A binder for this site had to cover a helical surface where small and greasy side chains lay among lysines and glutamates, and burying such charges is costly unless they find partners. The target was the small ribosomal subunit protein bS20 from Bacillota, and the binder was a nanobody. All structures and outcomes here were computed, with each design judged at its predicted interface, and none was measured.

Target sequence: MPNIKSAEKRMKTSAIQRLRNRSRRSALKTAVKKLEKAMGTGVDKAEELLAVTMKELDQAAAAGVIHKNTAARKKSRLMKKINALKQAAAE

Starting nanobody: EVQLVESGGGLVQAGGSLRLSCAASGSSFSPYQMGWYRQAPGKQRVVVASIFSNGFINYSNSVKGRFTISRDNAKNTVYLQMNSLKPEDTAVYYCWLLTEDGRAYWGQGTQVTVSS

The predicted pose of the binder on its target:
Amino acid sequence: MPNIKSAEKRMKTSAIQRLRNRSRRSALKTAVKKLEKAMGTGVDKAEELLAVTMKELDQAAAAGVIHKNTAARKKSRLMKKINALKQAAAE
Amino acid sequence: EVQLVESGGGLVQAGGSLRLSCAASGSSFSPYQMGWYRQAPGKQRVVVASIFSNGFINYSNSVKGRFTISRDNAKNTVYLQMNSLKPEDTAVYYCWLLTEDGRAYWGQGTQVTVSS
Repeated sequence: MPNIKSAEKRMKTSAIQRLRNRSRRSALKTAVKKLEKAMGTGVDKAEELLAVTMKELDQAAAAGVIHKNTAARKKSRLMKKINALKQAAAE
Repeated sequence: EVQLVESGGGLVQAGGSLRLSCAASGSSFSPYQMGWYRQAPGKQRVVVASIFSNGFINYSNSVKGRFTISRDNAKNTVYLQMNSLKPEDTAVYYCWLLTEDGRAYWGQGTQVTVSS
């Protein structure tokens, strides 16, 4: 049977984990918004921000905030979108 | 397969206005970004304005305050209202669609000519 001290430790640990996961979701949302703004105005900036967004996706998958397969699919789709924009800009 | 059909181009005097339309039609697709690029004679195609599926809008600095992009939620149609036109706005304007799975489509282009 867990004692009162063990239950309190589990509650604190769970609360800290929820805050970290919320922060990771927020960071990912912010990175995507910045990337989308750059995709609409300048390909060079979009390429810089792609690396940041890829890192945020990997970190979210590592923390279990999203599945690894979801992160891989989002990364692949973002790369395809950026490549399409690069081709459009070079034309 | 997606087809993009532009309309609304033409000849207009400096200071005038034009409204471009672009209708997307075809098989099942999930739009991610729609918008407008333009290509002036002898130059590269450059972005003018875009609208994302979440409603986020971007403009190039050269058109901000003069051009307005909008979208018809029901019809997969995007519009570009072009006000206070200048001779440097003369170009072929291309509609653009980027799908959620990363496929890109271009329209055939519509000529906009702004005389001084």

Numbering ran sequentially along each chain, without an antibody scheme. In the starting model, the nanobody's CDR2 and Tyr32 of CDR1 met the target from Glu36 to Thr41, while CDR3 and nearby framework met it from Lys81 to Glu91. A script chose the mutations, always applying them to the best design so far, the incumbent. Every mutated residue below belongs to the nanobody.

The first round put tyrosine in place of both Ser50 in CDR2 and Leu98 in CDR3, aspartate in place of Thr99 and glutamine in place of Asp101. It ranked worse than the start. Leu98 had rested against the target's Lys81, while the other three only grazed the target. The variant had no reliable pose; two added rings may have crowded the interface.

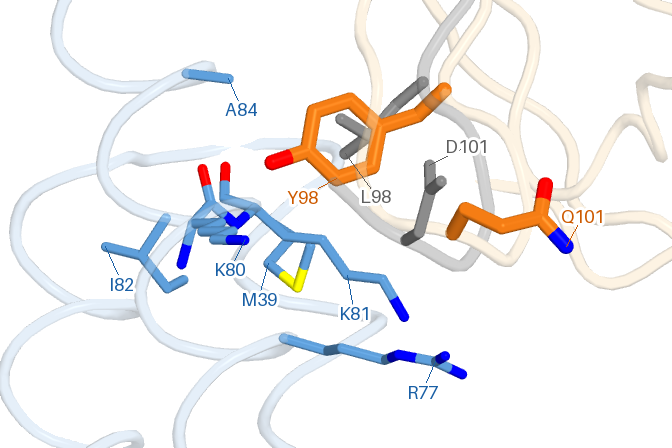
Tyr98 and Gln101 overlaid on the earlier pose near the target's Arg77, Lys80 and Lys81, with old side chains gray, new ones orange and target residues blue. Only one of the repeated predictions is pictured each time, with dashes for its possible hydrogen bonds; the discussion ignores those that don't recur across predictions.

Next came valine in place of Ser50, serine in place of Asn54, isoleucine in place of Phe56 and, in CDR3, lysine in place of Ala104. Together they were predicted to strengthen binding, and this design became the incumbent. Ala104 had hardly reached the target's Ala84; lysine lay against it, hydrogen-bonded to Gln87 and formed a salt bridge with Glu91. Ser54 kept the hydrogen bond to the target's Glu36, Ile56 traded contact with Glu36 for Lys33 while keeping Lys37, and Val50 made no lasting contact. The new charge pair was an attractive explanation, though not one tested alone.

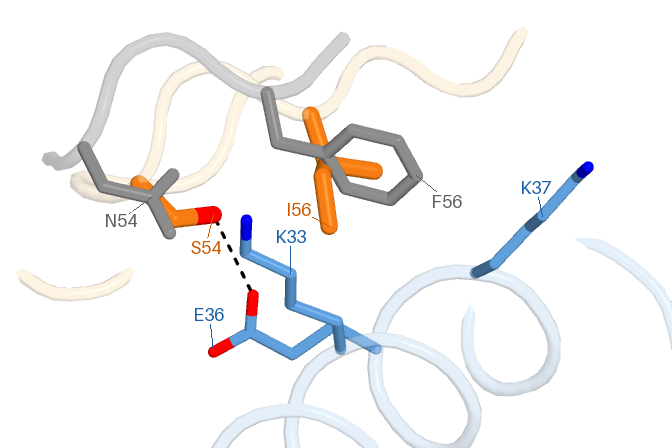
Ile56 and Ser54 beside the target's Lys33, Glu36 and Lys37.

Leucine in place of Phe52, tryptophan in place of Leu98, asparagine in place of Thr99 and phenylalanine in place of Asp101 ranked far worse. Phe52 had covered the target's Glu36 and Met39, Leu98 had fitted against Lys81, Ala84 and Leu85, and Asp101 had touched Arg77. No convincing arrangement emerged, perhaps because packing on both helices was disturbed at once.

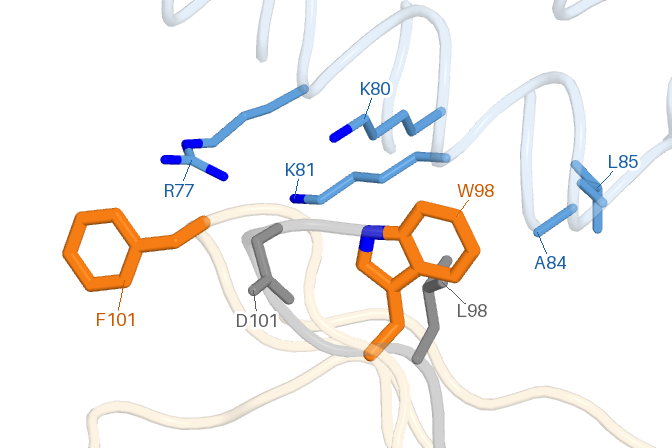
Trp98 and Phe101 with the target's Arg77, Lys81, Ala84 and Leu85.

Tryptophan in place of Tyr32, with leucine in place of both Phe52 and Asn58, was predicted to be very damaging. Tyr32 had hydrogen-bonded to the target's Glu36 and leaned on Lys81, and Asn58 had bonded to the backbone of Glu36 and Lys37. The complex could not be modelled confidently. All three original residues had engaged Glu36, so its surroundings were substantially altered.

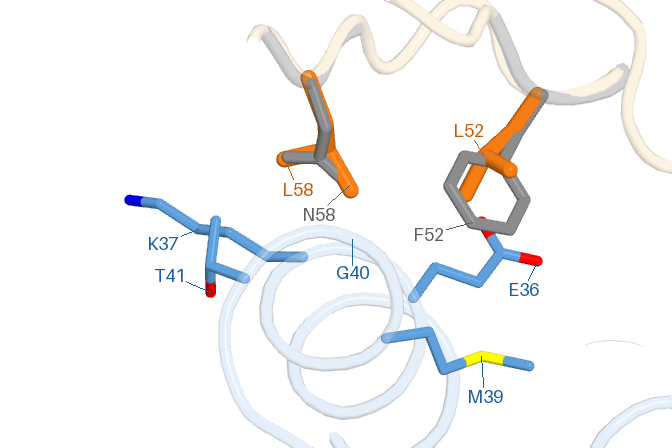
Leu58 and Leu52 placed on the earlier pose beside the target's Glu36 to Thr41.

The fifth round tried isoleucine in place of Phe52, leucine in place of Ser54 and valine in place of Leu98, and ranked far below the incumbent. Leucine could not supply the serine's hydrogen bond to the target's Glu36, and the other two mutations shrank packing side chains. With the pose uncertain, these remained only plausible causes.

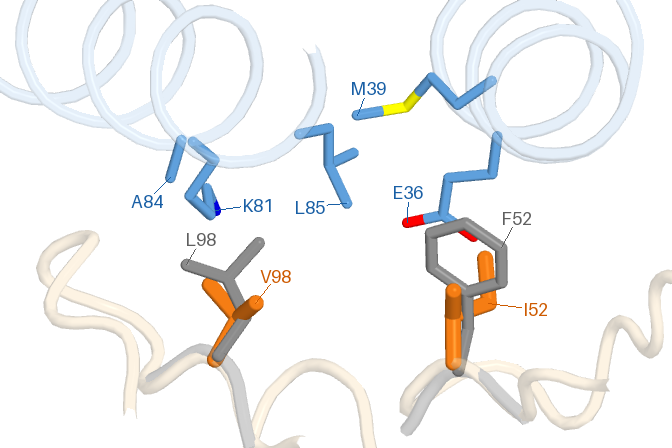
Ile52 and Val98 superimposed on the earlier pose near the target's Glu36, Met39, Lys81 and Leu85.

Arginine in place of both Gln33 and Trp96, with threonine in place of Glu100, was predicted to weaken binding greatly. Trp96 had covered the target's nonpolar Ala84, Leu85 and Ala88, Gln33 had brushed Leu85, and Glu100 had paired with Lys81. No dependable pose resulted. Bringing two positive charges to a greasy patch while removing a salt bridge probably suited it poorly.

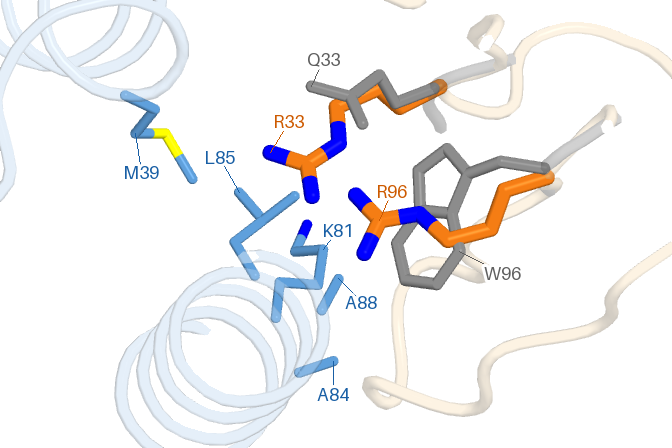
Arg96 and Arg33 mapped onto the earlier pose by the target's Ala84, Leu85 and Ala88.

The following variant carried tryptophan in place of Phe52, valine in place of Leu98, lysine in place of Thr99 and glutamine in place of Glu100. It ranked much worse and could not be placed with confidence. The target's Lys81 lost its acidic partner and gained a potential like-charged neighbor, so the larger ring at position 52 was not necessarily responsible.

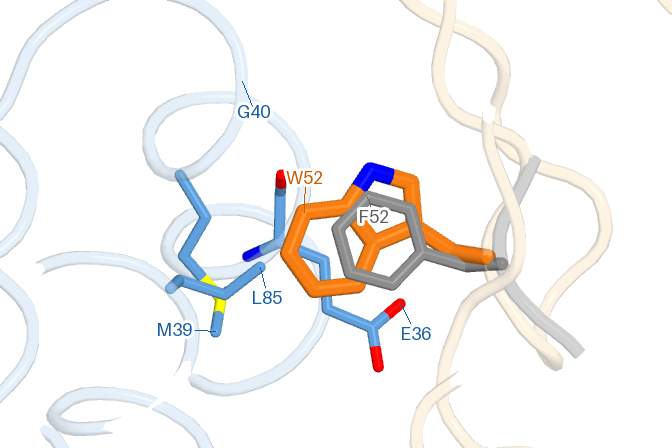
Trp52 overlaid on the earlier pose beside the target's Glu36, Met39, Gly40 and Leu85.

Serine in place of Phe52, proline in place of Thr99, leucine in place of Glu100 and valine in place of Gly102 were together predicted to be severely damaging. The ring over the target's Met39 and the acid facing Lys81 were both gone, and the pose was unresolved. Adding proline and removing glycine may also have reshaped CDR3.

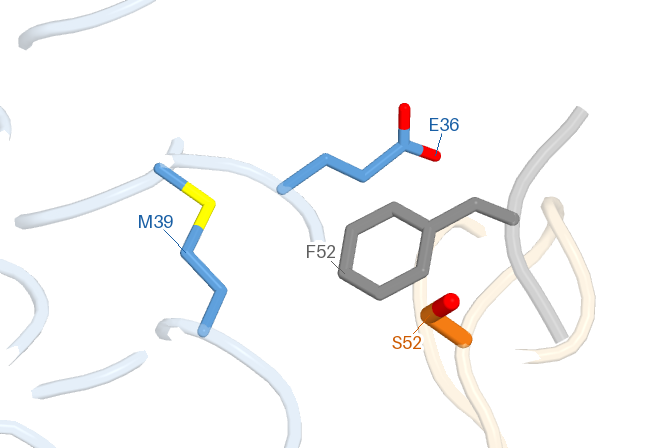
Ser52 with the target's Glu36 and Met39.

With glycine in place of Tyr32, valine in place of Phe52 and tyrosine in place of Leu98, the design ranked far worse. It lacked both rings that had lain against the target's Glu36 and had no credible pose. A new ring in CDR3 apparently did not compensate.

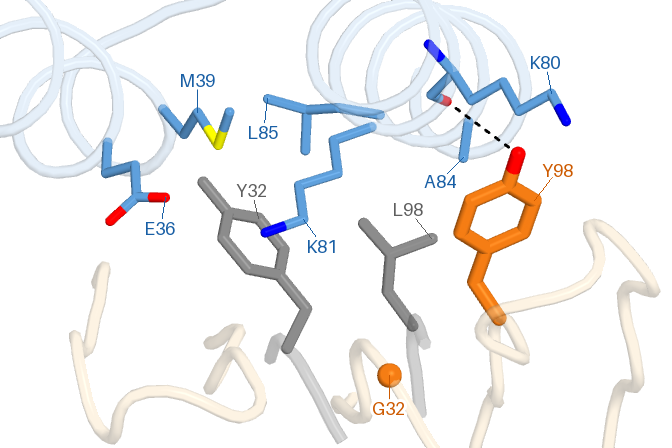
Tyr98 and Gly32 with the target's Glu36, Met39, Lys81 and Leu85.

Round ten introduced serine in place of Val50, valine in place of Ile56 and serine in place of Gly102. This ranked better and took over as incumbent. Val56 touched the target's Glu36 as well as Lys33 and Lys37, and Ser102 settled against Lys80, which glycine had only skimmed. The restored Ser50 made no steady contact. Elsewhere, Phe52 gained the target's Leu85, while Tyr32 stopped packing against Glu36 and Arg45 lost a backbone hydrogen bond to Glu91. Small side chains may have allowed a closer fit, but these mixed shifts offered no single explanation.

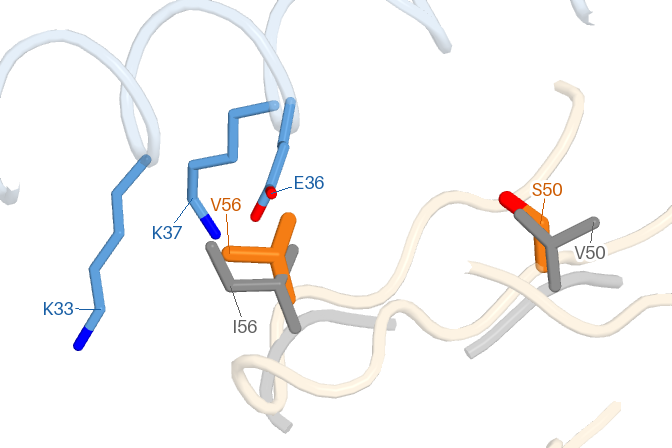
Val56 and Ser50, shown with the target's Lys33, Glu36 and Lys37.

Glutamine in place of both Tyr32 and Asn58, with tryptophan in place of Ser54, was predicted to weaken binding sharply. Each original residue had hydrogen-bonded to the target's Glu36, Asn58 through its backbone. The replacements could all donate hydrogen bonds, yet no trustworthy pose appeared, suggesting that reach and shape mattered too.

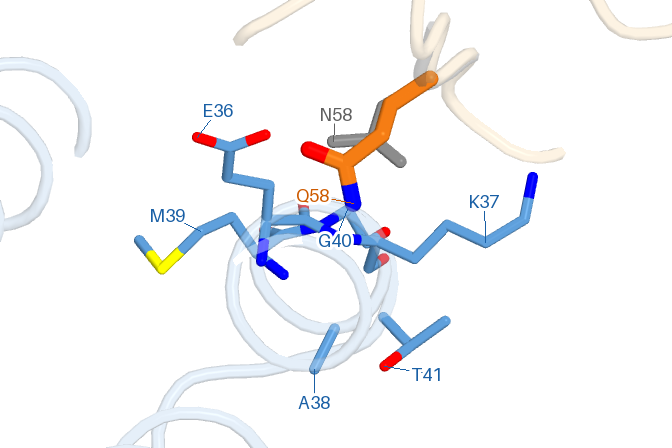
Gln58 set on the earlier pose along the target's Glu36 to Thr41.

Then came tryptophan in place of Ile57 and alanine in place of both Asn58 and Ser102. The combination was predicted to be advantageous and was carried forward. Ile57 had made no stable contact, whereas Trp57 hydrogen-bonded to the target's Lys37 through its own backbone, so the ring's role was unclear. Ala58 gave up the asparagine's hydrogen bond and its contact with Lys37 but stayed against the target's Gly40, and Ala102 touched both Lys80 and Lys81. Tyr32 now packed against the target's Glu36 and Met39, although some contacts with Ala84, Leu85 and Ala88 lapsed. The short alanine may have let CDR2 sit closer.

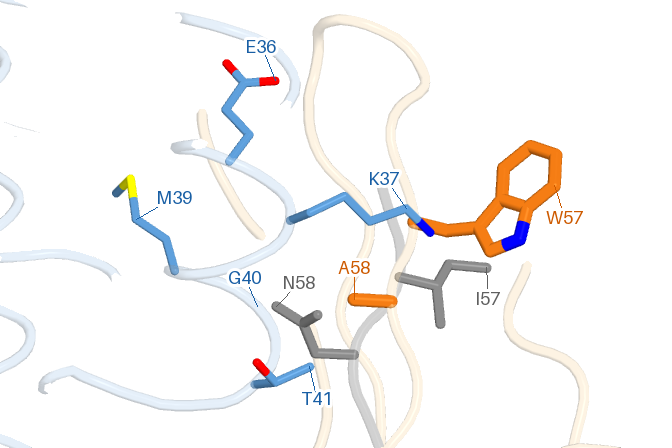
Ala58 and Trp57 beside the target's Glu36, Lys37, Gly40 and Thr41.

Isoleucine in place of both Pro31 and Val56, threonine in place of Ser54 and phenylalanine in place of Lys104 ranked far worse. Phe104 packed against the target's Leu85 and Ala88, but the lysine's bonds to Gln87 and Glu91 were lost. Thr54 scarcely reached the target's Glu36, Ile56 held only Lys37, and Phe52 slipped off Met39 and Gly40. Position 31 made no steady contact either way. The new nonpolar contacts seemed a poor exchange for the lost polar bonds and CDR2 packing.

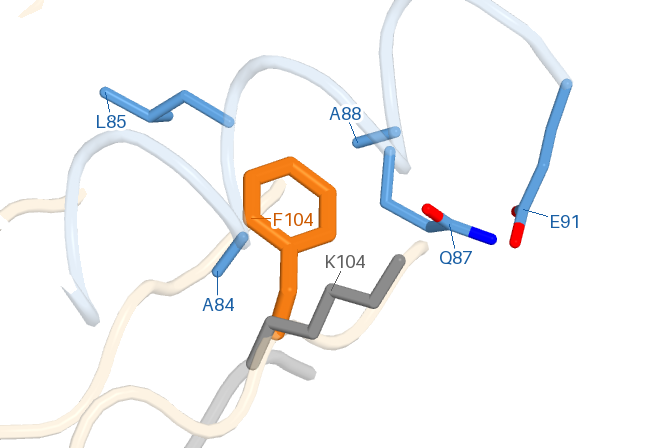
Phe104 with the target's Leu85, Gln87, Ala88 and Glu91.

Glycine in place of Tyr32, leucine in place of Ser50 and aspartate in place of Glu100 were predicted to be highly damaging. In this incumbent, Ser50 hydrogen-bonded to the backbone of the target's Gly40, which a leucine side chain could not do. Aspartate kept the charge facing Lys81 but shortened its reach. The pose was indeterminate, and losing the tyrosine might alone have explained that.

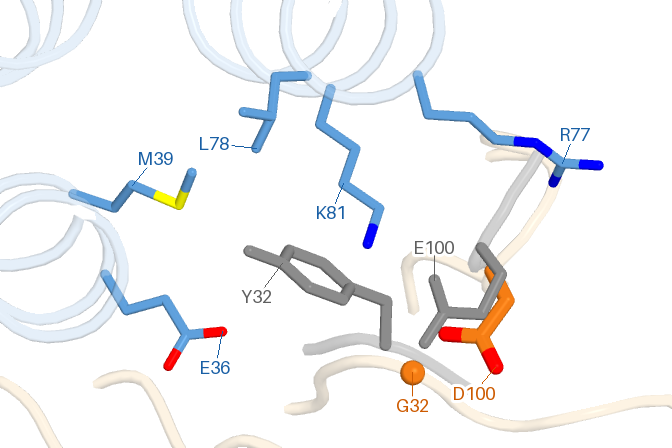
Gly32 and Asp100 with the target's Glu36, Met39 and Lys81.

Round fifteen used arginine in place of Tyr32, threonine in place of Ser50 and asparagine in place of Phe52. It ranked much worse, with no reliable docking. Arginine could in principle have paired with the target's Glu36, but polar side chains were probably poor substitutes for the two rings covering Met39.

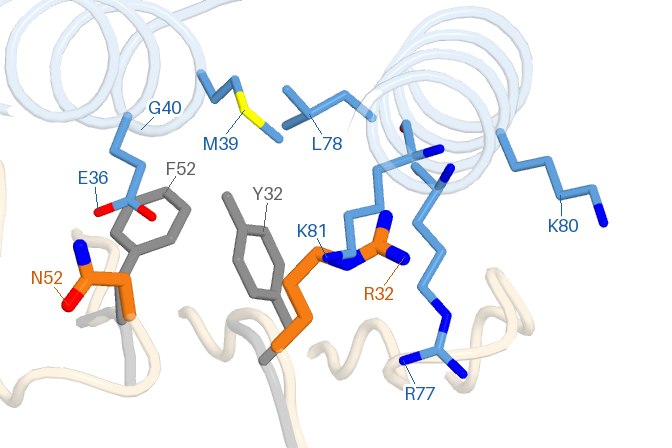
Arg32 and Asn52 overlaid on the earlier pose near the target's Glu36, Met39 and Lys81.

A large weakening of binding was predicted for glycine in place of Tyr32, glutamate in place of Gln33 and lysine in place of Glu100. The target's Lys81 lost the ring beside it and was offered a positive charge instead of an acid, while glutamate put charge near Met39 and Leu85. Any of these might explain why no firm pose was found.

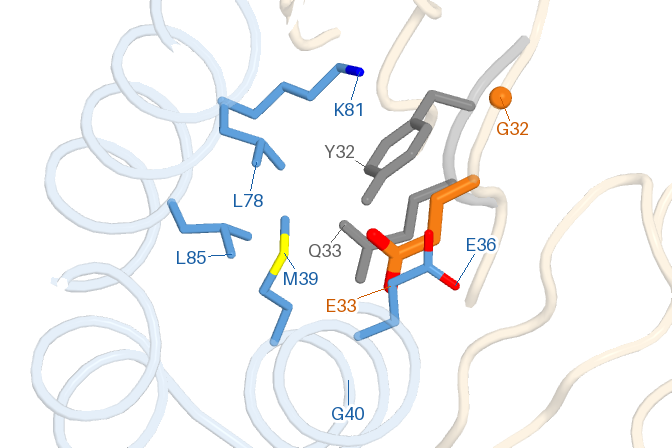
Glu33 and Gly32 laid onto the earlier pose by the target's Glu36, Met39, Lys81 and Leu85.

Isoleucine in place of Phe52, glutamine in place of Ser54, methionine in place of Glu100 and valine in place of Lys104 ranked worse. Ile52 retained only the target's Glu36, Gln54 made no lasting contact, and Met100 merely grazed Lys81. Val104 rested on the target's Ala84 and Ala88 without bonding to Gln87 or Glu91. A pose survived, but the loss of both salt bridges and thinner CDR2 contacts likely counted against it.

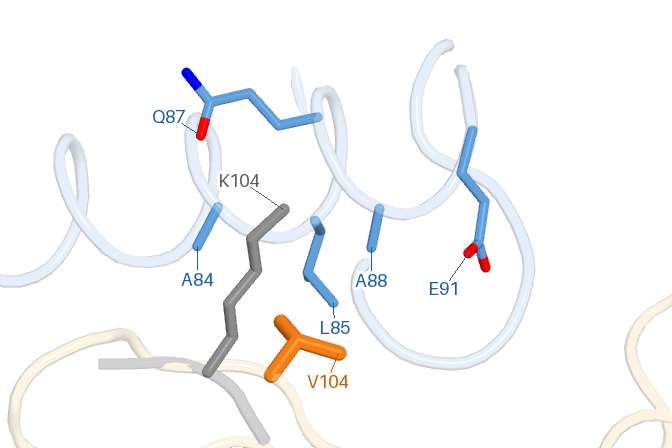
Val104 with the target's Ala84, Gln87, Ala88 and Glu91.

Arginine in place of both Ser50 and Lys104, with tyrosine in place of Thr99, was predicted to be strongly damaging. The pose was uncertain even though position 104 stayed positive. An arginine may have been hard to accommodate where serine had sat against the target's Gly40, so this said little about Arg104 itself.

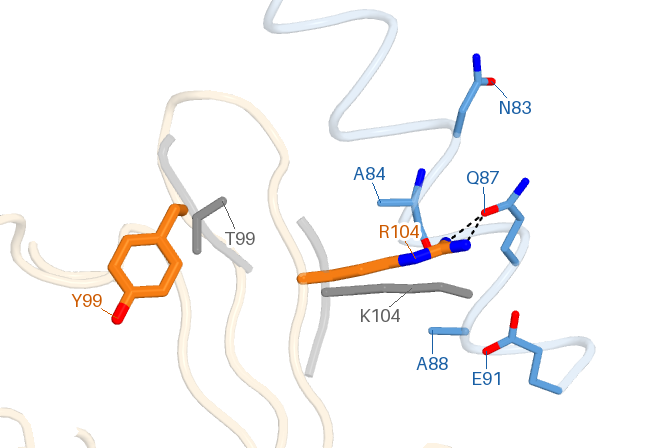
Arg104 and Tyr99, shown with the target's Ala84, Gln87 and Glu91.

Proline in place of both Tyr59 and Trp96, with serine in place of Lys104, ranked far worse. Tyr59 had only brushed the target's Thr41, but Trp96 had covered Leu85 and Ala88, and Lys104 had paired with Glu91. No secure pose remained, and the prolines may additionally have disrupted the nanobody's strands.

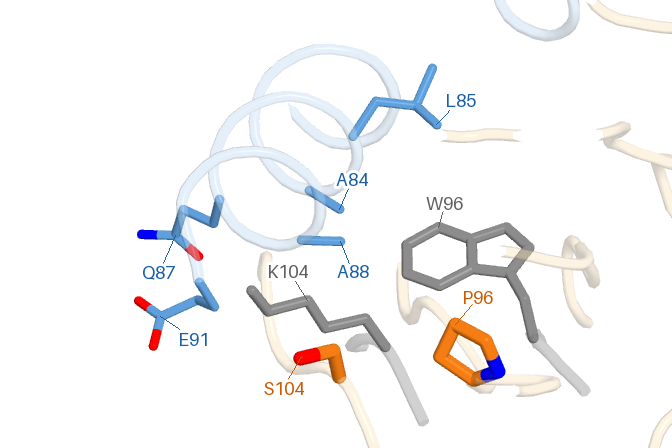
Ser104 and Pro96 near the target's Leu85, Gln87, Ala88 and Glu91.

The best design overall was the one from round twelve, which ranked far better than the start and had a moderately confident predicted interface. It differed from the start by Ser54, Val56, Trp57, Ala58, Ala102 and Lys104.

Final nanobody: EVQLVESGGGLVQAGGSLRLSCAASGSSFSPYQMGWYRQAPGKQRVVVASIFSSGVWAYSNSVKGRFTISRDNAKNTVYLQMNSLKPEDTAVYYCWLLTEDARKYWGQGTQVTVSS

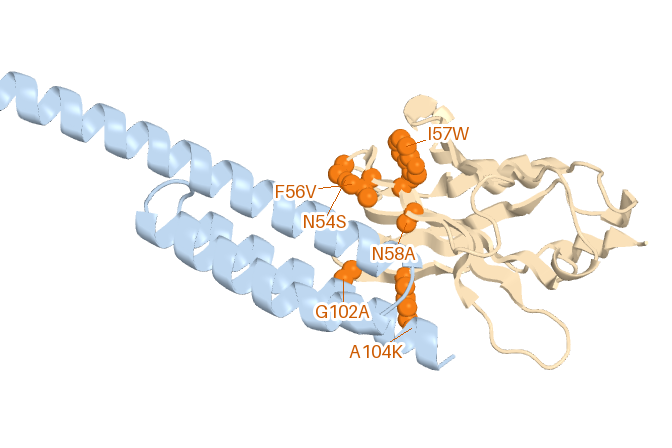
The final complex, with the target pale blue, the nanobody pale orange and side chains differing from the start as orange spheres.

Because mutations always came in groups, the preferences of individual positions remained inferences. The predictions favored the nanobody's aromatic Tyr32 and Phe52 over the target's Glu36 and Met39, with Tyr32 and a small Ser54 hydrogen-bonding to Glu36. On the other helix they favored nonpolar Trp96 against the target's Leu85 and Ala88, Leu98 against Lys81, and two complementary charges, Glu100 for the target's Lys81 and Lys104 for its Glu91 and Gln87. Compact side chains suited the remaining close approaches: Ser50 and Ala58 at the target's Gly40, Val56 at Glu36 and Lys37, and Ala102 at Lys80 and Lys81. Trp57 added a backbone bond to the target's Lys37. The predictions disfavored combinations that replaced Tyr32, Phe52, Trp96 or Leu98, removed either salt bridge, or brought bulky side chains up against the target's Gly40.